Substitutions at the interface between an antibody Fv and bacterial arsenate reductase

The target was arsenate reductase from Bacteria, in a sequence that may be one domain of the protein: MTDLTLYHNPRCSKSRGALELLEARGLTPTVVRYLETPPDAAQLERLLGKLGITARQLLRTGEDEYTSLNLADESLSQAQLIAAIAAHPKLMERPILETADKAVIGRPPEKILEILP
The starting binder was an antibody Fv, shown as VH and then VL, with residues numbered sequentially along each chain: VH: DVQLQESGPSLVKPSQTLSLTCSVTGDSITDDDWSWIRKFPGNRLEYMGYVDYDGNTGYNPSLKSRISITRDTSKNQYYLDLNSVTTEDTATYYCANSNLNYWGQGTLVTVSA VL: DIVLTQSPATLSVTPGNSVSLSCRASQSIGLYFHWYQQKSHESPRLLIKAADLRQSGIPSRFSGSGSGTDFTLSINSVETEDFGMYFCQQDYNDPYTFGGGTKLEIK

The two are predicted to dock like this:
């Protein structure tokens, strides 16, 4: 079985739902509690590449840091947004399932099933 | 465990606004997305809309601009307002999380003169 | 909107017999498909998530199958507690939609 990584927030119902779906299929992902062990900028760049989205599309716009750091400013570069997410991991959308070559945001949670072998 | 409870009037007159509250316990409403669903006489279910963890909303087009879903994170509550009701809005109203695995018990709202 | 068509509308069964309930989507929805049970005077209860994943606390006599457009809920050896309404639901596209329901009743 290919290594699976789940970027997880146990307080988030969709993140718990994604984990439950994997477990129901007999899969045991590496669980990264990204609020405790945040991905650095290099990890985020790789993850965004697998997701096929921009850093702006990964942002949770309802967080206080989105407003206080003025992240709505469209002149901010991809690198600046990645740095913001690395420094403030609450800004990162969750859950995310990552495989060796793919990733997906599990909203709804069953979306993670699309990238399983 | 997460529990949801609907509250509000059981009788609303036509043309008025139907206003309901969902009280959530066992979880913070900032940790999920929250929905309203209704069941008409004759057992037809309709997904009405949601408010997400960012406070953004999405509404069923069938309700057009009549619907508003809001929340108060300090009270751990979210709300339904349905404007300009008619007798066709008579239904049992449920609150639920967006995964639809936690539901309130439902509250019957009758729209009648 | 994605239309879910449930059949039959009513299914009469003697307890101990097995039944299958059908739901067909108006377009392919992959595994974005769920089954609910609603007994009289109760709220809906999630039975099966993602077409075939039976939820915790749901008896093993319930099973789901299908993907894409055609989905089936099977109940082996129906028990008296199983009578009520069954709804399918999709969360592939907004707005989420439900099927019209199948009433499972005693024969």
């Amino acid at each position: 079985m290919t290594d699976l990584t789940l970027y997880h927030n146990p307080r988030c119902s969709k993140s718990r739902g994604a984990l439950e779906l994997l477990e129901a299929r007999g899969l045991t992902p590496t669980v990264v509690r990204y609020l405790e062990t945040p991905p650095d900028a290099a990890q985020l760049e790789r993850l965004l590449g697998k997701l096929g989205i921009t850093a702006r599309q990964l942002l949770r716009t309802g967080e206080d840091e989105y407003t206080s750091l003025n992240l709505a400013d469209e002149s901010l570069s991809q690198a600046q947004l990645i740095a913001a997410i690395a420094a403030h991991p609450k800004l990162m959308e969750r859950p995310i399932l990552e495989t060796a070559d793919k990733a997906v945001i599990g909203r709804p949670p069953e979306k993670i099933l699309e990238i399983l072998p | 465990d997460v529990q949801l409870q609907e509250s509000g009037p059981s009788l609303v007159k036509p043309s008025q606004t139907l206003s309901l509250t969902c009280s959530v316990t066992g979880d913070s409403i900032t940790d999920d997305d929250w929905s309203w669903i209704r069941k008409f006489p004759g057992n037809r279910l309709e997904y009405m809309g949601y408010v997400d963890y960012d406070g953004n909303t999405g509404y069923n087009p069938s309700l057009k601009s009549r619907i508003s879903i809001t929340r108060d994170t300090s009270k751990n509550q979210y709300y339904l307002d349905l404007n300009s009701v008619t007798t066709e809005d008579t239904a049992t109203y449920y609150c639920a999380n967006s995964n639809l695995n936690y539901w309130g018990q439902g509250t019957l709202v009758t729209v009648s003169a | 909107d994605i239309v879910l068509t449930q059949s039959p509308a009513t299914l009469s069964v003697t307890p101990g017999n097995s039944v299958s309930l059908s739901c067909r989507a108006s377009q392919s929805i992959g595994l974005y498909f769920h089954w609910y049970q609603q007994k009289s005077h109760e709220s809906p209860r999630l039975l099966i998530k993602a077409a075939d994943l039976r939820q915790s606390g749901i008896p093993s006599r319930f099973s789901g199958s299908g993907s894409g457009t055609d989905f089936t809920l099977s109940i082996n050896s129906v028990e008296t507690e199983d009578f009520g309404m069954y709804f399918c639901q999709q969360d592939y596209n907004d707005p989420y939609t439900f099927g019209g329901g199948t009433k499972l009743e005693i024969k």
Both the structures and the binding outcomes reported here were computed from modelled complexes of target and binder; none was measured.

The first mutant, VL L31T/L53F, altered Leu31 in CDR-L1 and Leu53 in CDR-L2. Binding of the target by this binder after L31T/L53F was predicted to deteriorate sharply, so the starting binder remained the template, the best design so far. In the template, VL Leu53 packed against target Leu21 and Ala24, while VL Leu31 lay at the edge of contact with target Arg25, Glu110 and Leu113. Phe53 kept the same two neighbors, and Thr31 retained only a slight contact with target Leu113. The smaller, more polar threonine may have suited this greasy edge poorly, but the two substitutions came together and their effects cannot be separated.

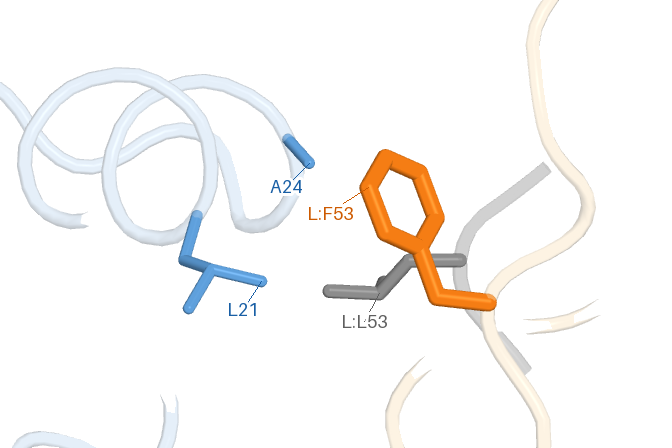
VL L53F beside target Leu21 and Ala24, with the old side chain in gray, the new one in orange and the target's residues in blue. Only one of the repeated predictions is pictured each time, with dashes for its possible hydrogen bonds; the description keeps to bonds found in a majority of the models.

The next mutant carried VH D33A, in CDR-H1. The binder with D33A should, by prediction, bind the target less avidly than the template, which was therefore kept. VH Asp33 had formed salt bridges with target Lys14 and Arg107. Alanine has no charge to offer either residue; in the model it packed against target Arg11 instead, and the binder adopted a different pose. Loss of the acid's charge pairing probably contributed to the result, though the shift in pose makes a residue-by-residue comparison less certain.

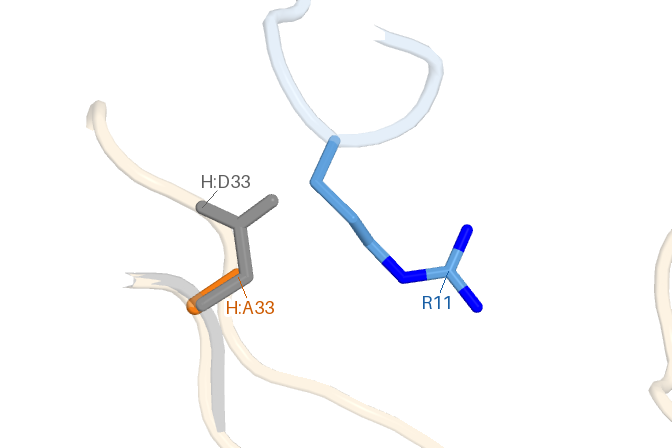
VH D33A near target Arg11, with the old binder laid onto the new pose.

VL L31H returned to Leu31 of CDR-L1, this time as a single substitution. The L31H variant of the binder was predicted to keep its affinity, at about the level of the template, and was not carried forward. Where leucine had only grazed target Arg25, Glu110 and Leu113, histidine packed against target Leu113. Elsewhere, VH Asp32 gained a salt bridge with target Lys14. These apparent gains brought no clear predicted benefit, and the contacts do not show why.

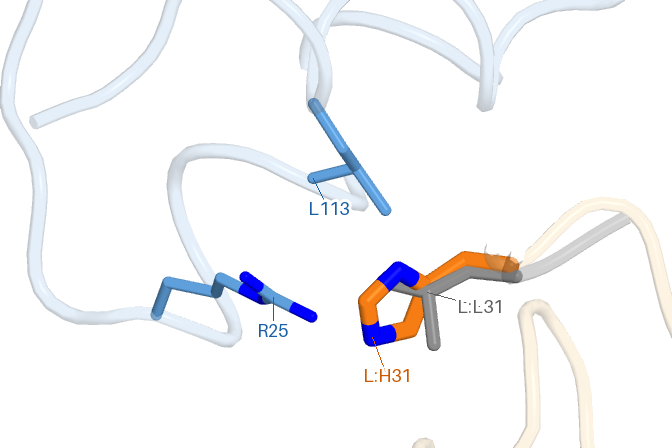
VL L31H near target Arg25 and Leu113.

VH D33Y placed a large aromatic side chain at the CDR-H1 position already tested with alanine. Once D33Y was in the sequence, affinity was predicted to be much lower, and the template stood. The original aspartate paired with target Lys14 and Arg107, whereas the model gave no reliable placement for Tyr33. Tyrosine is bulkier than aspartate and lacks its negative charge, so it was probably a poor partner for these two basic residues. Without a dependable pose, its actual contacts remain unknown.

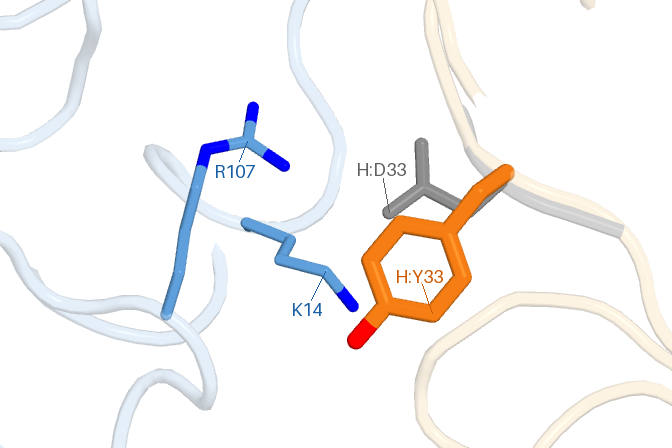
VH D33Y near target Lys14 and Arg107, with the variant laid onto the earlier design's pose.

The mutant N99W/Y32D combined VH N99W, in CDR-H3, with VL Y32D, in CDR-L1. With both substitutions made in this binder, binding to the target was predicted to go down, and the template was retained. VH Asn99 had hydrogen-bonded to target Lys14. Trp99 gave up that bond but packed against target Gly17, Leu21 and Pro109 and hydrogen-bonded to target Glu110. On the light chain, VL Tyr32 had packed against target Pro108, Glu110, Lys111 and Glu114, with a hydrogen bond to Glu114. Asp32 kept packing only against Glu110, and its negative charge lay close to both Glu110 and Glu114. That repulsion is a plausible cost, but the pair of substitutions does not reveal how much each contributed.

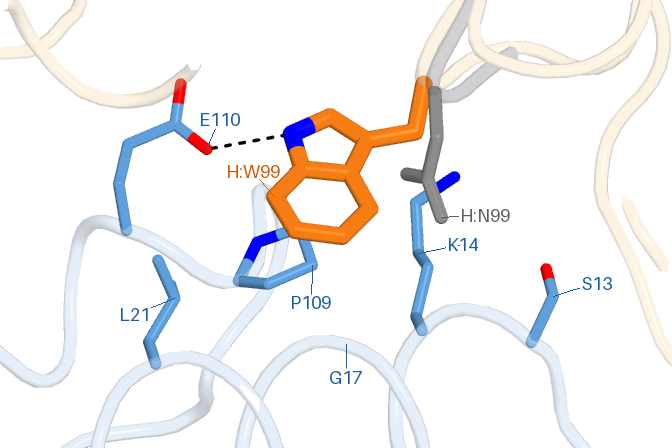
VH N99W near target Ser13, Lys14, Gly17, Leu21, Pro109 and Glu110.

VH Y53R replaced a tyrosine in CDR-H2. For the Y53R variant, binding to the target probably improved, according to the prediction, and this mutant became the new template. VH Tyr53 had packed against target Arg60, Glu93 and Arg107 and hydrogen-bonded to Glu93. Arg53 kept its packing against Arg60 and Arg107 and formed a salt bridge with Glu93. It also lay close to three like charges, target Arg60, Arg94 and Arg107. The charge pairing with Glu93 may have outweighed that crowding. Some changes were less obviously helpful: VH Asp54 now sat near the like charge of Glu93, and VL Leu53 lost its packing against target Leu21.

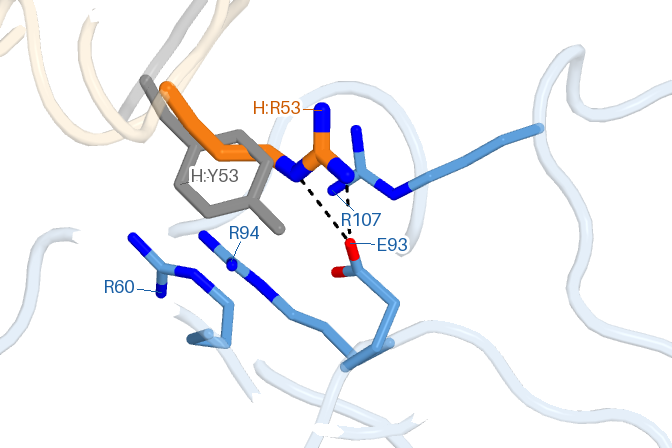
VH Y53R near target Arg60, Glu93, Arg94 and Arg107.

VH D31I, made in the Arg53 template, exchanged an acidic residue of CDR-H1 for a branched hydrophobic one. Binding of the target by this binder after D31I was predicted to improve, and the substitution was carried forward. VH Asp31 had packed against target Arg11, formed a salt bridge with it, and shared a backbone-to-backbone hydrogen bond with target Ser13. Ile31 packed against target Arg11 and Cys12, and its backbone hydrogen-bonded to target Arg94. The salt bridge to Arg11 was not left vacant, because VH Asp27 took it up. The backbone of VH Thr30 also gained a hydrogen bond to target Arg60, and VH Asn99 gained one to Ser13, while VH Asp32 lost its packing against Ser13. A nonpolar side chain beside Cys12, with Arg11 still paired to an acid, may explain the gain.

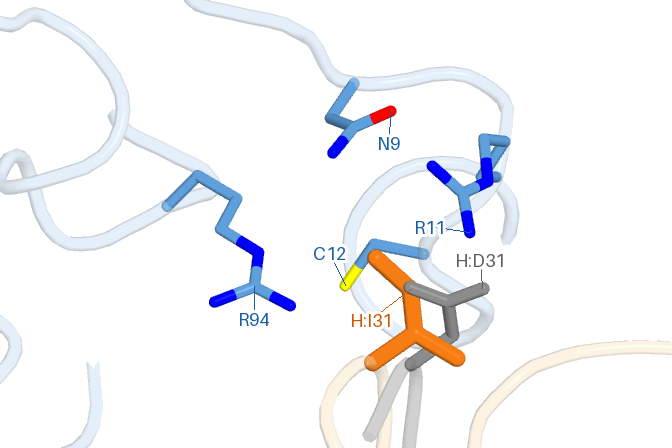
VH D31I near target Asn9, Arg11, Cys12 and Arg94.

VL A50H/Q55K changed two CDR-L2 residues at the margin of the interface. The binder with A50H/Q55K should, by prediction, bind the target far less avidly than the template, which stayed in place. VL Ala50 had made only slight contact with target Leu21, Glu110 and Leu113, and VL Gln55 only slight contact with target Glu20. Neither new side chain was placed reliably. Histidine is much larger than alanine and may have crowded its site, but the contacts do not explain the loss or divide it between the two substitutions.

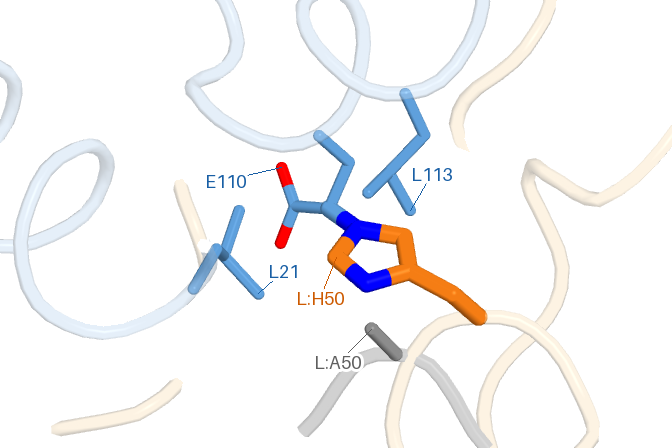
VL A50H near target Leu21, Glu110 and Leu113.

VH I31M exchanged the newly introduced isoleucine of CDR-H1 for another hydrophobic residue. The I31M variant of the binder was predicted to lose affinity, and Ile31 was kept. Met31 still packed against target Arg11, but the packing against Cys12 and the backbone hydrogen bond to Arg94 were gone. The backbone bond from VH Thr30 to target Arg60 and the packing of VH Arg53 against that same arginine also disappeared. Methionine is more flexible than isoleucine, which may have made it a less settled fit here.

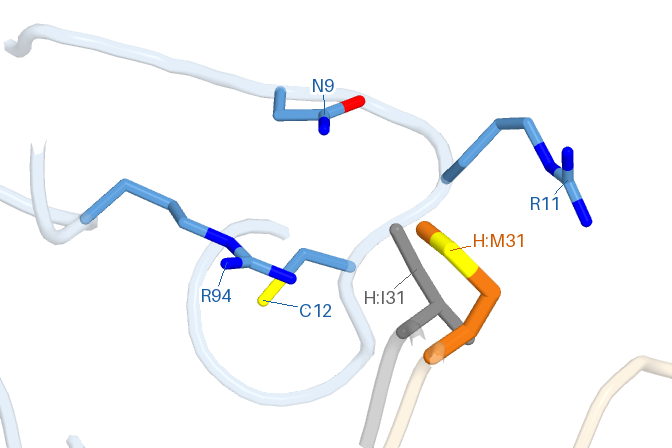
VH I31M near target Asn9, Arg11, Cys12 and Arg94.

VH Y102Q altered a tyrosine in CDR-H3. Once Y102Q was in the sequence, affinity was predicted to be essentially unchanged, and the template was not replaced. VH Tyr102 had hydrogen-bonded to target Arg16; Gln102 made no steady contact with the target. The hydrogen bond from VH Ser98 to target Lys14 was lost as well. Since the predicted outcome hardly moved, these polar contacts probably contributed little in this setting.

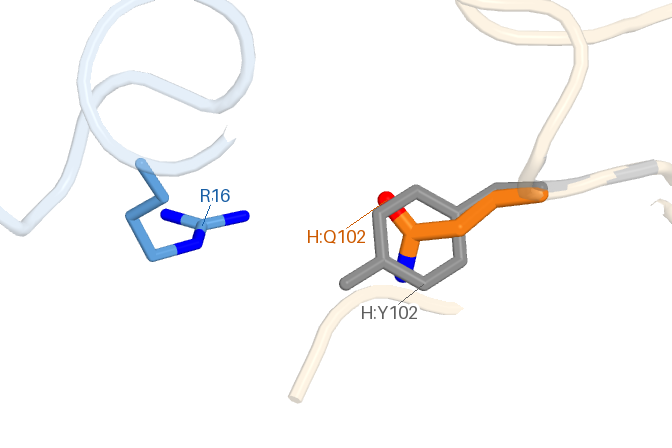
VH Y102Q near target Arg16.

VL Y32F/D91N changed Tyr32 in CDR-L1 and Asp91 in CDR-L3. With Y32F/D91N made in this binder, binding to the target was predicted to go up, and both substitutions entered the template. Phe32 preserved the packing of the tyrosine against target Pro108, Glu110, Lys111 and Glu114 while giving up the hydrogen bond to Glu114. VL Asp91 had packed against target Pro108 with its negative charge close to that of Glu110; Asn91 kept the packing and hydrogen-bonded to Glu110. Nearby, VL His34 exchanged its hydrogen bond to Glu110 for packing. Relief of the repulsion at Glu110 is a likely reason for the gain, but the substitutions were not tested apart.

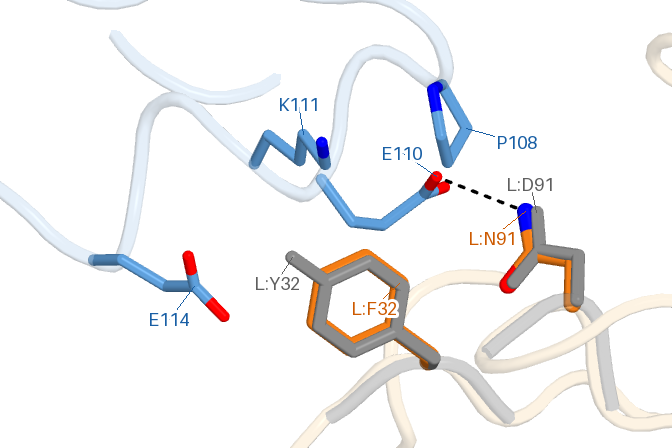
VL Y32F/D91N near target Pro108, Glu110, Lys111 and Glu114.

VH D32E/D54T combined a substitution in CDR-H1 with one in CDR-H2. For the D32E/D54T variant, binding to the target probably deteriorated, and by a wide margin in the prediction; the template was kept. Glu32 retained the hydrogen bonding of VH Asp32 to target Ser13, adding a bond to that residue's backbone and packing against it. VH Asp54 had packed against target Arg60, Thr61 and Gly62, formed a salt bridge with Arg60 and hydrogen-bonded to the backbone of Gly62, despite lying close to the like charge of Glu93. Thr54 merely packed against Thr61, and VH Arg53 lost its packing against Arg60. The missing acid at position 54 is the more visible loss, although the paired design leaves the share of each substitution open.

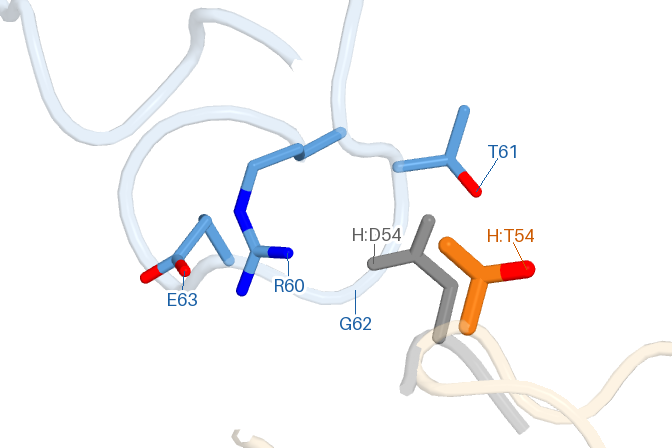
VH D54T near target Arg60, Thr61, Gly62 and Glu63.

VH D32W placed tryptophan at the same CDR-H1 position. Binding of the target by this binder after D32W was predicted to deteriorate greatly, so Asp32 was retained. The aspartate had hydrogen-bonded to target Ser13, but Trp32 could not be placed with confidence. A large aromatic group probably fitted poorly where a small acidic one had been, though no reliable new contacts were available to test that reading.

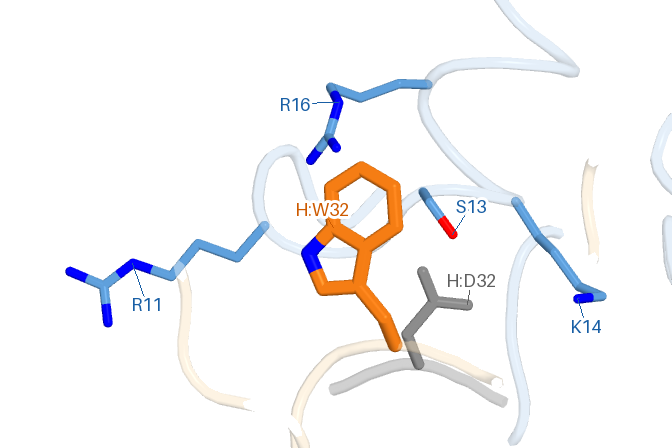
VH D32W near target Arg11, Ser13, Lys14 and Arg16.

VL L53I exchanged one aliphatic residue of CDR-L2 for another. The binder with L53I should, by prediction, bind the target about as avidly as the template, and Leu53 remained. In the current template it packed against target Glu20, Leu21 and Ala24; Ile53 kept Leu21 and Ala24 but not Glu20. The two side chains are similar in size and equally nonpolar, which fits the small effect.

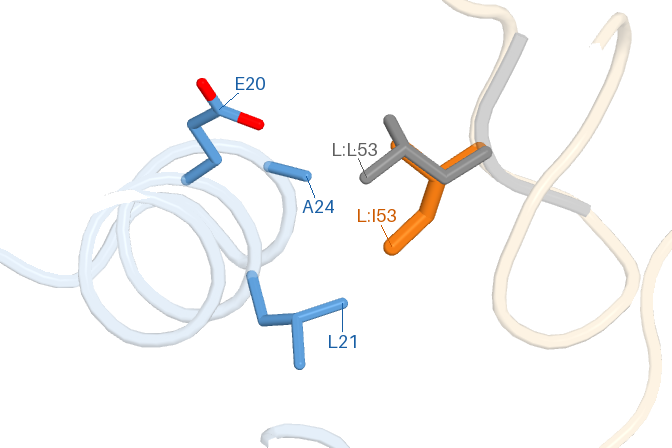
VL L53I near target Glu20, Leu21 and Ala24.

VH D33W tested a second large aromatic residue at position 33 of CDR-H1. The D33W variant of the binder was predicted to lose much of its affinity, and the template was again retained. As before, VH Asp33 formed salt bridges with target Lys14 and Arg107, and the model found no trustworthy placement for the replacement. Like tyrosine, tryptophan brought bulk without a negative charge, a likely mismatch with this basic pair.

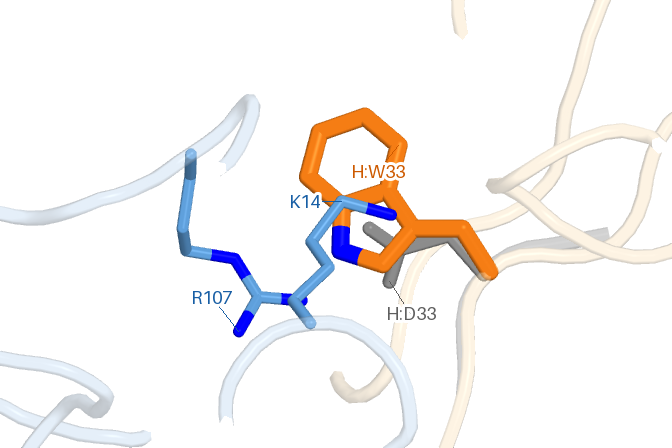
VH D33W near target Lys14 and Arg107, with the variant laid onto the earlier design's pose.

The overall best design therefore carried VH D31I/Y53R and VL Y32F/D91N, and was predicted to bind far better than the starting binder: VH: DVQLQESGPSLVKPSQTLSLTCSVTGDSITIDDWSWIRKFPGNRLEYMGYVDRDGNTGYNPSLKSRISITRDTSKNQYYLDLNSVTTEDTATYYCANSNLNYWGQGTLVTVSA VL: DIVLTQSPATLSVTPGNSVSLSCRASQSIGLFFHWYQQKSHESPRLLIKAADLRQSGIPSRFSGSGSGTDFTLSINSVETEDFGMYFCQQNYNDPYTFGGGTKLEIK

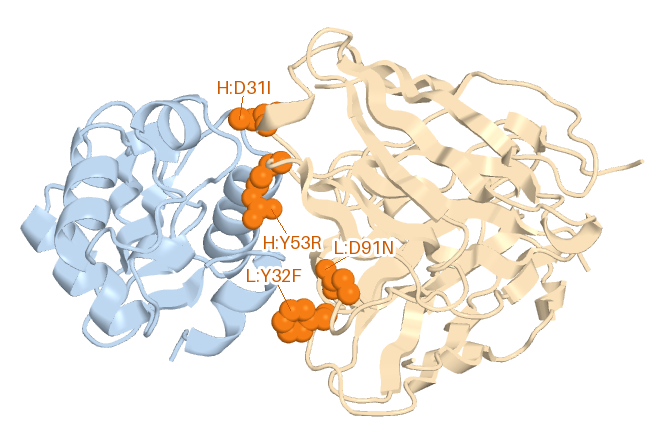
The whole final complex, with the target in pale blue, the binder in pale orange, and the side chains that differ from the start as orange spheres.

The predictions favored a binder that matched the target's charges closely and filled its nonpolar patches. At VH position 33, an aspartate facing target Lys14 and Arg107 was preferred to alanine, tyrosine or tryptophan. At VH 53, arginine paired with target Glu93 was favored over tyrosine, despite the arginines nearby. At VH 31, isoleucine beside Arg11 and Cys12 was favored over both aspartate and methionine, with VH Asp27 holding Arg11. VH Asp32 was best left in place: tryptophan was strongly disfavored, while glutamate was tried only alongside D54T. That same pair suggests, without proving, that VH 54 needs an acid near Arg60. On the light chain, position 53 accepted leucine or isoleucine against Leu21 and Ala24, and position 31 tolerated leucine or histidine. An aromatic residue at VL 32 and a neutral, hydrogen-bonding one at VL 91 appeared to suit the surface around Pro108 and Glu110, though phenylalanine and asparagine were judged only together. The predictions advised against large aromatics at VH 32 and 33, and gave reason for caution about added negative charge near Glu110 and Glu114 and about the combined changes at VL 50 and 55.